# Tuning a minibinder against a thioesterase superfamily protein

The target is a thioesterase superfamily protein from Xanthomonadales, and the starting design is a 65-residue minibinder. Every structure and binding outcome here is a prediction, with no experiment behind it.

Target sequence: MTDTQQPPAGGKKAAPRKRAPRSRKAAAAPATDLATVSSHTAEAAAAQVAVTVPATPPALIRVPLSVRWRDLDAFNHVNNSKFLSYLEEARLRWMVTLPGHGMDEHVAPVVAAAHLNYRRPIEWPNELDIELFVERLGNTSLSIGHRIIGATDTSAVYCDGNVVLVWIHRETGQPAALPEPVRAACTA

Starting binder: QKLDFVFVMKRRDSGEFLEEFISAAVNYAFSNGMTASIRIDYIPLDDDDDGEPMIRLEITVEYDN

Predicted structure:
Amino acid sequence: MTDTQQPPAGGKKAAPRKRAPRSRKAAAAPATDLATVSSHTAEAAAAQVAVTVPATPPALIRVPLSVRWRDLDAFNHVNNSKFLSYLEEARLRWMVTLPGHGMDEHVAPVVAAAHLNYRRPIEWPNELDIELFVERLGNTSLSIGHRIIGATDTSAVYCDGNVVLVWIHRETGQPAALPEPVRAACTA
Amino acid sequence: QKLDFVFVMKRRDSGEFLEEFISAAVNYAFSNGMTASIRIDYIPLDDDDDGEPMIRLEITVEYDN
């Protein structure tokens, strides 16, 4: 018998986390299902998948990284949480190339979300490249796509996905507009 | 088949759990010819909320196609 589960203190009408800021999965519209659009172009899409695959997007940065023995777990694989650290290093290396390093005394980026697809284990020894590229540029947010690939065999994809950064006012935590150097770097 | 796990926890309580559980889930996926994906959402505090920052972790394991 569960006796004191906390009543949710309820308070402030904070929106549920599930409704998340994005809230709409939208598909809304009937803009109709993508299916309808797809059927109009199905023949072309089917015929040219390899040709219509977009070229690799231009990278914001490509960071070389040599796997270190200390990154391994007991099974000779890079500890899967270290993928997050590798990606963080790449973001920081990119940001320090920008005027103001992507921030200032009043505005700083925070990670709002991360999404990783683990494609292959990374073993040692290995030489990697980490590519970052723009997926979406918003007023207060930036979605950075990422890939961890083999430095000499770029068809070896170990991980892909994205991270969402939001700029905030340091004192209030409220969203802030992207600093201009960040916006300029993302609009090639 | 697809396996889906969702956890919500305080960020301060999450470090070692995330490291160990993500590693186990991803290694399970690799050993079975599957793909693991994670999504971490960092849930900020409300202005009026004096609780602690939370995270939502979703882990999906499914077969490669």
């Amino acid at each position: 018998m569960t006796d004191t589960q906390q009543p949710p203190a309820g308070g402030k009408k904070a929106a549920p986390r599930k409704r998340a800021p994005r809230s709409r999965k939208a598909a809304a519209a009937p803009a109709t299902d993508l299916a309808t659009v797809s059927s109009h172009t199905a023949e072309a899409a089917a015929a040219q998948v390899a040709v219509t695959v977009p070229a690799t997007p231009p990278a914001l940065i490509r960071v070389p990284l040599s796997v270190r023995w200390r990154d391994l777990d007991a099974f000779n694989h890079v500890n899967n949480s270290k993928f997050l650290s590798y990606l963080e290093e790449a973001r920081l290396r990119w940001m320090v190339t920008l005027p103001g390093h992507g921030m200032d005394e009043h505005v700083a980026p925070v990670v709002a979300a991360a999404h990783l697809n683990y494609r292959r284990p990374i073993e040692w020894p290995n030489e990697l490249d980490i590519e970052l590229f723009v997926e979406r540029l918003g007023n207060t947010s930036l979605s950075i796509g990422h890939r961890i690939i083999g430095a000499t065999d770029t068809s070896a994809v170990y991980c892909d996905g994205n991270v969402v950064l939001v700029w905030i006012h340091r004192e209030t935590g409220q969203p802030a507009a992207l600093p201009e150097p960040v916006r300029a770097a993302c609009t090639a | 088949q697809k396996l889906d796990f969702v956890f919500v926890m305080k960020r301060r309580d999450s470090g070692e759990f995330l490291e160990e559980f993500i590693s186990a889930a991803v290694n399970y996926a690799f050993s079975n010819g599957m793909t693991a994906s994670i999504r971490i959402d960092y849930i900020p505090l409300d202005d009026d909320d004096d609780g602690e920052p939370m995270i939502r972790l979703e882990i999906t394991v499914e077969y490669d196609n």

The binder lays its second strand alongside a target strand. Binder Ala36, Ile38, Ile40 and Tyr42 form backbone hydrogen bonds with target Tyr118, Leu116, Ala114 and Ala112, respectively.

The binder's first helix supplies the rest of the interface. Its Ile22, Val26 and Phe30 gather around target Tyr118, with Phe30 also lying against the target loop from Arg119 to Pro121. Binder Glu19 rests on target Ser81, and binder Asn27 hydrogen-bonds to target Asp73 and Asn80.

Round 1. P44Y puts a tyrosine at the far end of the binder's second strand, and the model finds the design about as likely to bind as before. Neither residue keeps a steady contact with the target, so the new ring has no evident partner in this pose. The starting design stays.

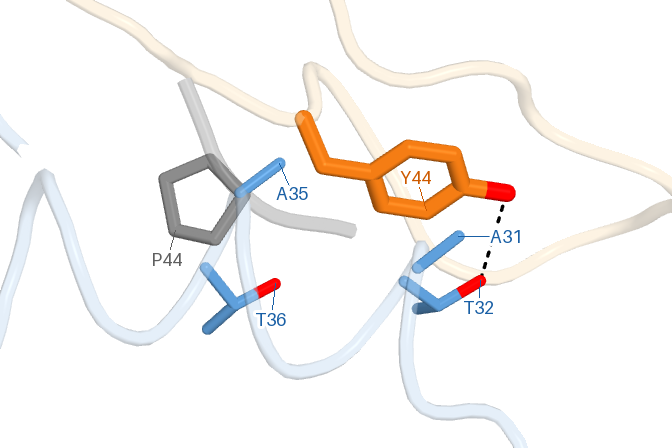
P44Y near target Ala31, Thr32, Ala35 and Thr36, with the old side chain in gray, the new one in orange and target residues in blue. Here and below, any dashes link polar atoms that lie close in one sampled model; the discussion ignores those that don't recur across predictions.

Round 2. E19I, S23Y and V26H, all in the binder's first helix, make binding less likely by the model. Tyr23 leans on target Asp73 and Phe75, and His26 adds a hydrogen bond to target Asn80. However, Ile19 only grazes target Ser81, binder Asn27 loses both hydrogen bonds, and binder Phe30 leaves target Tyr118. The larger side chains may push the helix out of place, though no single mutation can be blamed. All three are dropped.

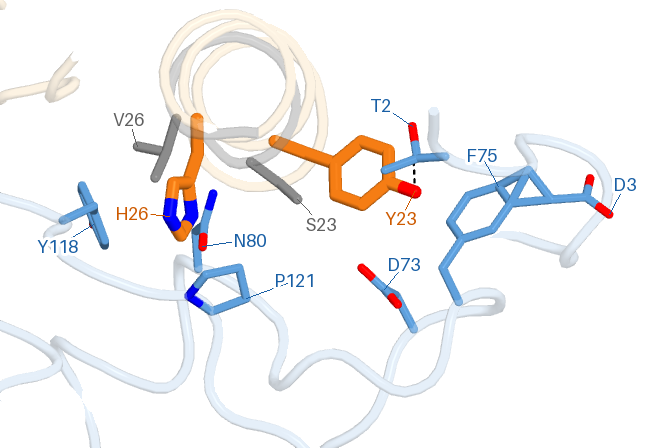
S23Y and V26H, with target residues including Asp73, Phe75, Asn80 and Tyr118.

Round 3. F30W enlarges an aromatic residue on the binder's helix, and by the model the design is more likely to bind. Tryptophan keeps the packing on target Tyr118 through Pro121 and adds hydrogen bonds to the backbone of Tyr118 and Arg119. Its broader ring carries an NH donor that phenylalanine lacks, which plausibly suits a loop with exposed backbone. Although binder Asn27 loses its two hydrogen bonds, this becomes the best design so far.

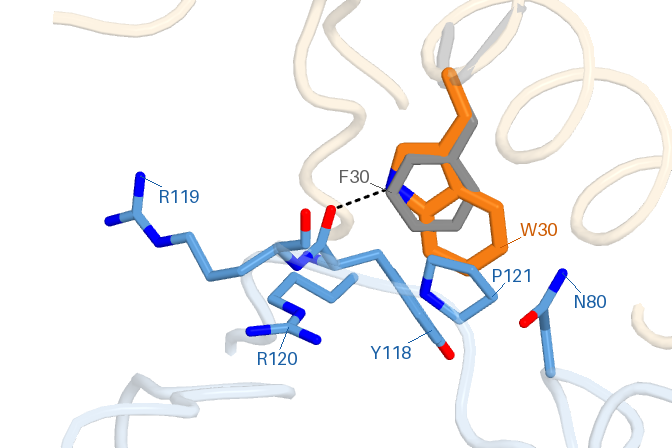
F30W beside target Asn80, Tyr118, Arg119, Arg120 and Pro121.

Round 4. With V26N in the binder's helix, the modelled likelihood of binding hardly moves. Asparagine sits against target Asn80 and Tyr118 as valine does, and both it and binder Ser23 gain hydrogen bonds to Asn80. Binder Trp30 stops packing on target Arg119. The new bonds may only repay the cost of taking polar groups out of water. Val26 stays.

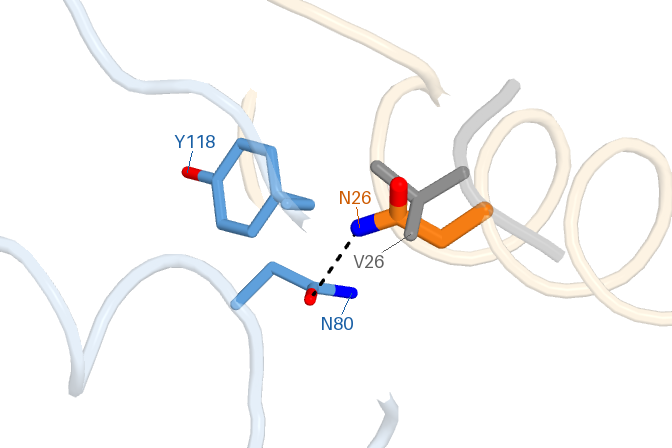
V26N with target Asn80 and Tyr118.

Round 5. D41N removes a charge from the binder's second strand and leaves the design no more or less likely to bind, by the model. Both side chains merely brush target Ala112 and Ala113, suggesting that the charge matters little here. Binder Glu19 settles back onto target Ser81, but the mutation is not kept.

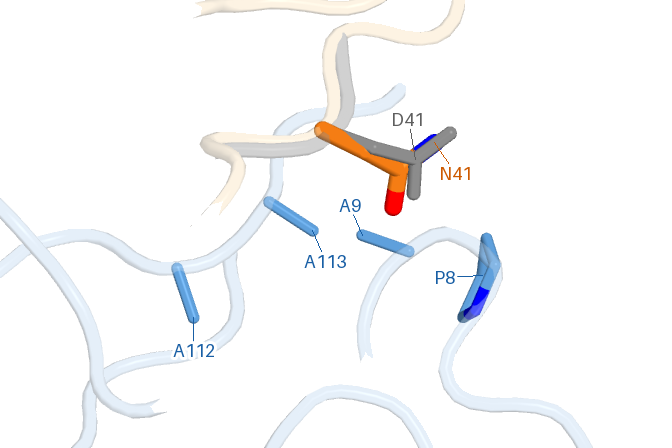
D41N with target Pro8, Ala9, Ala112 and Ala113.

Round 6. L45F changes a binder loop residue, and the model rates binding about equally likely. Leucine has no lasting target contact, and phenylalanine only skims target Ser23 and Arg24. A larger hydrophobic group probably has too little to bury itself against, and Leu45 remains.

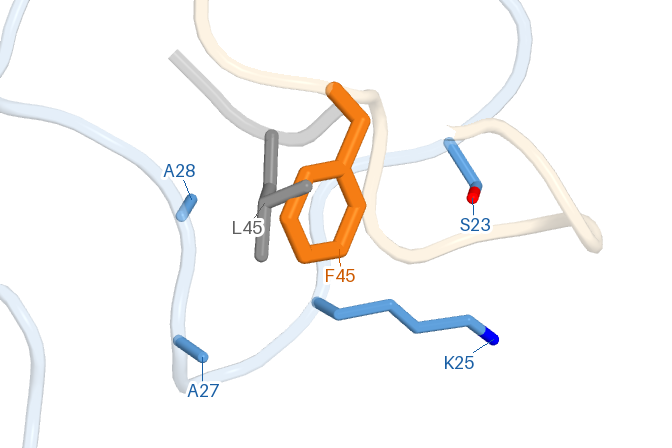
L45F near target Ser23, Lys25, Ala27 and Ala28.

Round 7. After Y42W in the binder's second strand, the predicted chance of binding is essentially unchanged. Tryptophan retains the backbone bond to target Ala112 and extends the packing from target Val111 and Ala112 to Ala113 and Ala114. Tyrosine seems to cover enough of this patch already, and it stays.

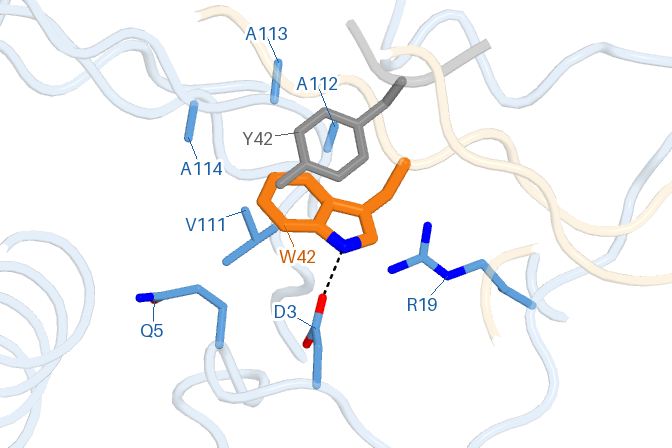
Y42W with target residues including Val111, Ala112, Ala113 and Ala114.

Round 8. W30L, I40V and I43A shrink three binder side chains, giving a design that is far less likely to bind, by the model. Leu30 hardly reaches target Tyr118 through Pro121, where tryptophan both packs and hydrogen-bonds. Val40 keeps the backbone bond to target Ala114, and Ala43 gains a faint touch on target Ala112. Binder Ile22 also leaves target Tyr118, and binder Ser37 loses its bond to target Asn117, though binder Asn27 regains its bonds. Losing the tryptophan is the likeliest cause, but it is not tested alone. The set is discarded.

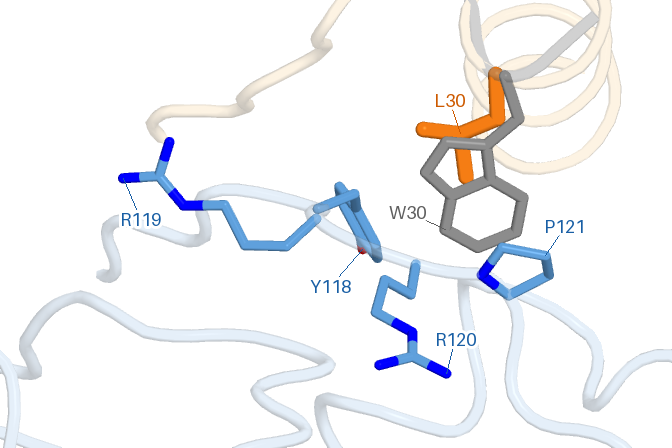
W30L beside target Tyr118, Arg119, Arg120 and Pro121.

Round 9. N27V, A36W and L45Y come together, and the model judges binding much less likely. The binder adopts a different pose. Val27 packs against target Phe75, which asparagine only brushes, Trp36 keeps the backbone bond to target Tyr118, and Tyr45 grazes target Ala20. These contacts do not explain the drop, although the bulk of Trp36 might force the rearrangement. None of the mutations carries forward.

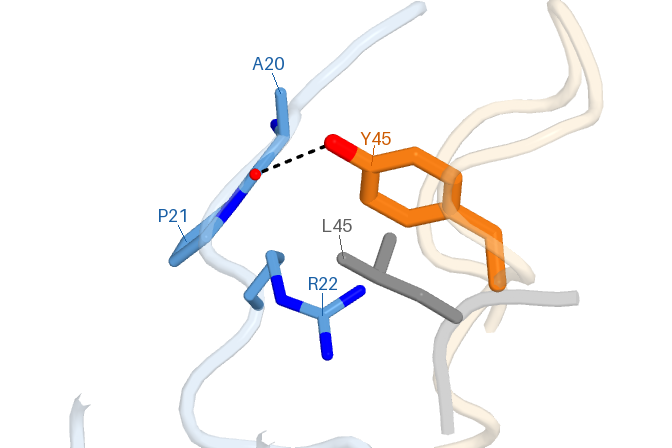
L45Y near target Ala20, Pro21 and Arg22.

Round 10. Combining E19Q, I40F and L45F lowers the modelled likelihood of binding. Binder Phe40 adds packing on target Ala114 to the existing backbone bond, while Gln19 stays marginal and Phe45 finds no steady partner. Binder Arg39 gains a hydrogen bond to target His115, but binder Trp30 and Ser37 lose packing on target Arg119 and Asn117, respectively. A bulky ring in mid-strand may disturb the fit further along. The best design so far is unchanged.

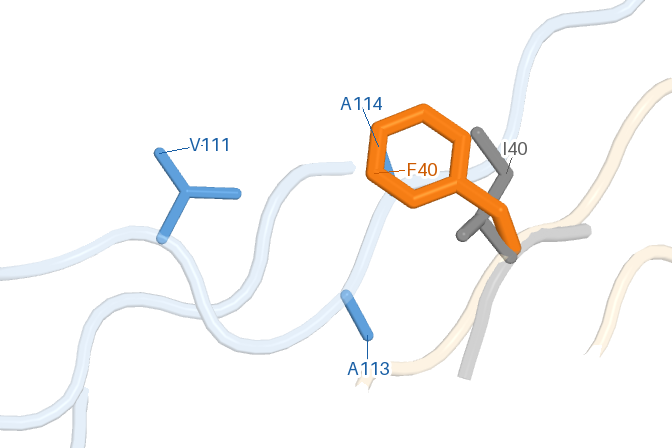
I40F with target Val111, Ala113 and Ala114.

Round 11. The design carrying N27V, T35R and Y42L is less likely to bind, by the model. Binder Val27 has no steady contact, and binder Arg35 presses against target Arg119, bringing two positive charges together. Leu42 holds on to target Ala112 but gives up tyrosine's contact with Val111. Hydrogen bonds from binder Trp30 to target Tyr118 and from binder Ser37 to target Asn117 also go. Repulsion and thinner packing could both contribute, and the mutations are set aside.

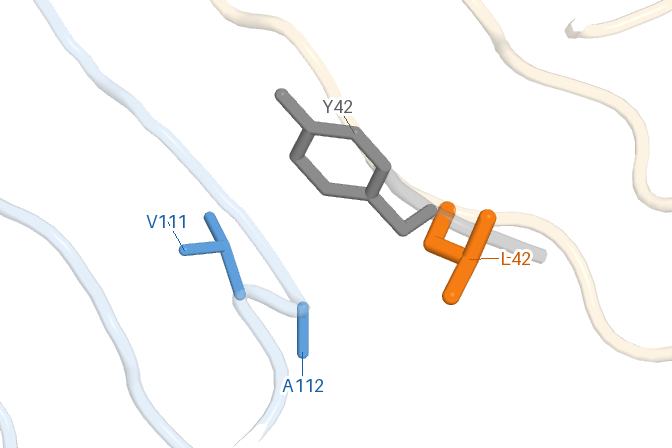
Y42L with target Val111 and Ala112.

Round 12. D41Y, P44Y and D64N leave binding about as likely as before, by the model. Binder Tyr41 now rests on target Ala113. Binder Tyr44, unlike proline, reaches target Val37 and hydrogen-bonds to the backbone of Val111. Binder Asn64 loses aspartate's slight contact with target Arg119. The contacts do not show why these additions bring no net gain, and the set is not kept.

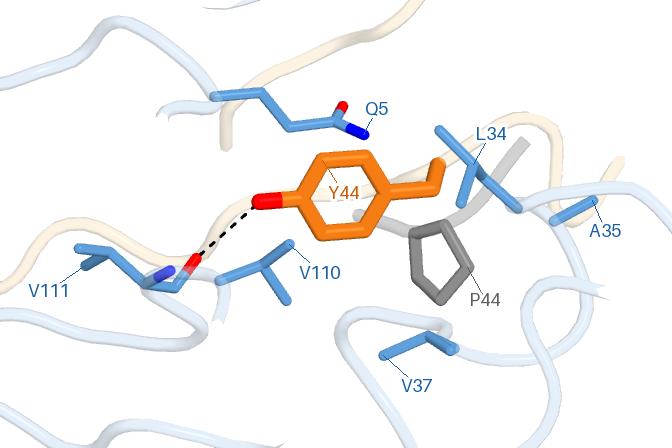
P44Y with target residues including Leu34, Val37, Val110 and Val111.

Round 13. A36P, P44Y and D46P make the design more likely to bind, by the model. Binder Pro36 keeps the backbone bond to target Tyr118, which proline can still accept through its carbonyl, and now packs against that residue too. Binder Tyr44 nestles against target Leu34 and Val110, pairs backbone to backbone with Val37, and hydrogen-bonds to the backbone of Val111. Pro46 just reaches target Ala35. In the binder's helix, Glu19, Ile22 and Asn27 gain contacts with target Ser81, Leu84 and Asn80, respectively, while Trp30 loses its bond to target Tyr118 and its packing on Arg119. Since P44Y gives no gain in rounds 1 and 12, the prolines may help by stiffening the strand's ends and seating the tyrosine. All three mutations enter the best design so far.

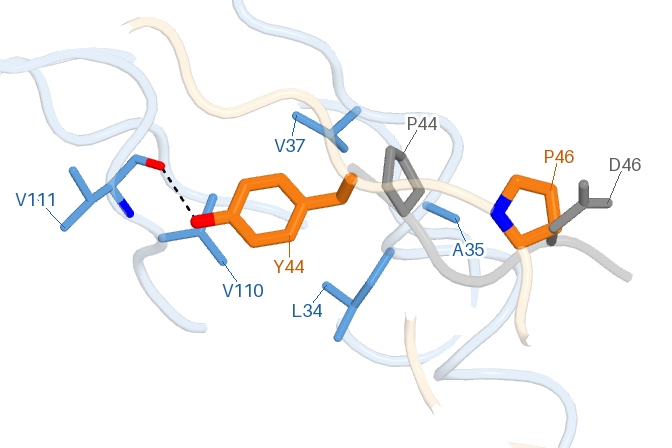
P44Y and D46P with target Leu34, Ala35, Val37, Val110 and Val111.

Round 14. With E19Y, Y44V and P46F, the model considers binding less likely. Binder Tyr19 adds target Leu84 to its contact with Ser81, and Phe46 trades a faint touch on target Ala35 for one on Arg22. Val44 only grazes target Leu34, losing tyrosine's packing and hydrogen bonds. That loss is the most plausible cause, though the mutations are not separated. All three are dropped.

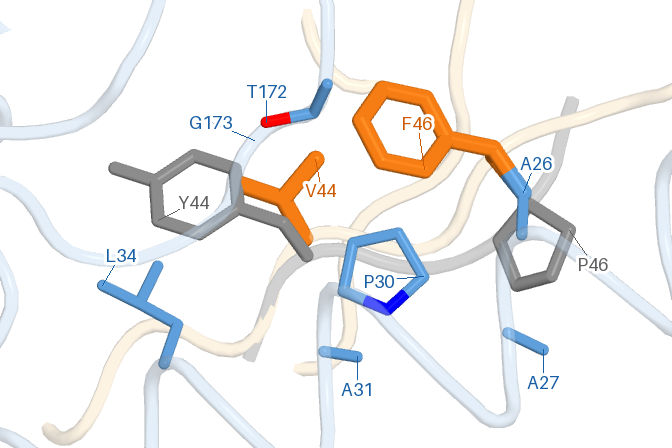
Y44V and P46F with target residues including Ala26, Pro30, Ala31 and Leu34.

Round 15. I22N, W30S and S37T yield a design far less likely to bind, by the model. Binder Asn22 swaps packing on target Leu84 and Tyr118 for a hydrogen bond to Tyr118, and Ser30 keeps none of tryptophan's contacts. Thr37 still bonds to target Asn117 but only packs against His115, and binder Asn27 loses its bond to target Asn80. Stripping the hydrophobic cover from Tyr118 and its neighboring loop probably does most of the harm. The mutations are not kept.

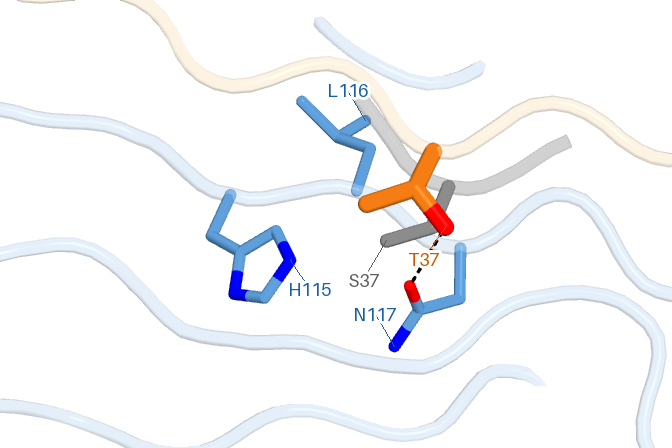
S37T with target His115, Leu116 and Asn117.

The overall best design comes from round 13 and carries F30W, A36P, P44Y and D46P. By the model, it is far more likely to bind than the start, and its interface is predicted with confidence.

Final binder: QKLDFVFVMKRRDSGEFLEEFISAAVNYAWSNGMTPSIRIDYIYLPDDDDGEPMIRLEITVEYDN

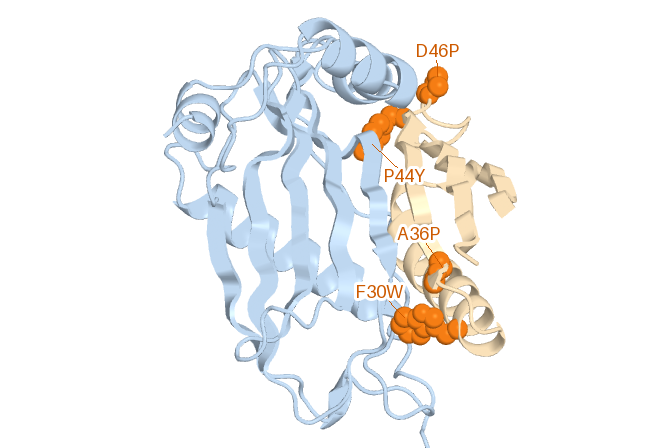
The final complex, with the target in pale blue, the binder in pale orange and side chains that differ from the start as orange spheres.

Against this target, the predictions favor a binder strand whose positions 36, 38, 40 and 42 pair with the target backbone from Tyr118 to Ala112, backed by a helix that covers Tyr118. Tryptophan at binder position 30 is the best-supported choice, being the only mutation that helps on its own. Hydrophobic Ile22 and Ile38 on the binder share that cover, while position 26 accepts valine or asparagine. A small polar residue at binder position 37 reaches target His115 and Asn117.

Further along the binder strand, the predictions favor an aromatic ring at 42, either tyrosine or tryptophan, and tyrosine at 44 together with prolines at 36 and 46. They disfavor designs that shrink positions 30, 42 or 44, add bulk at 23, 26, 36 or 40, or place a positive charge beside target Arg119. Each of those cautions comes from mutations made in combination, so each remains an inference.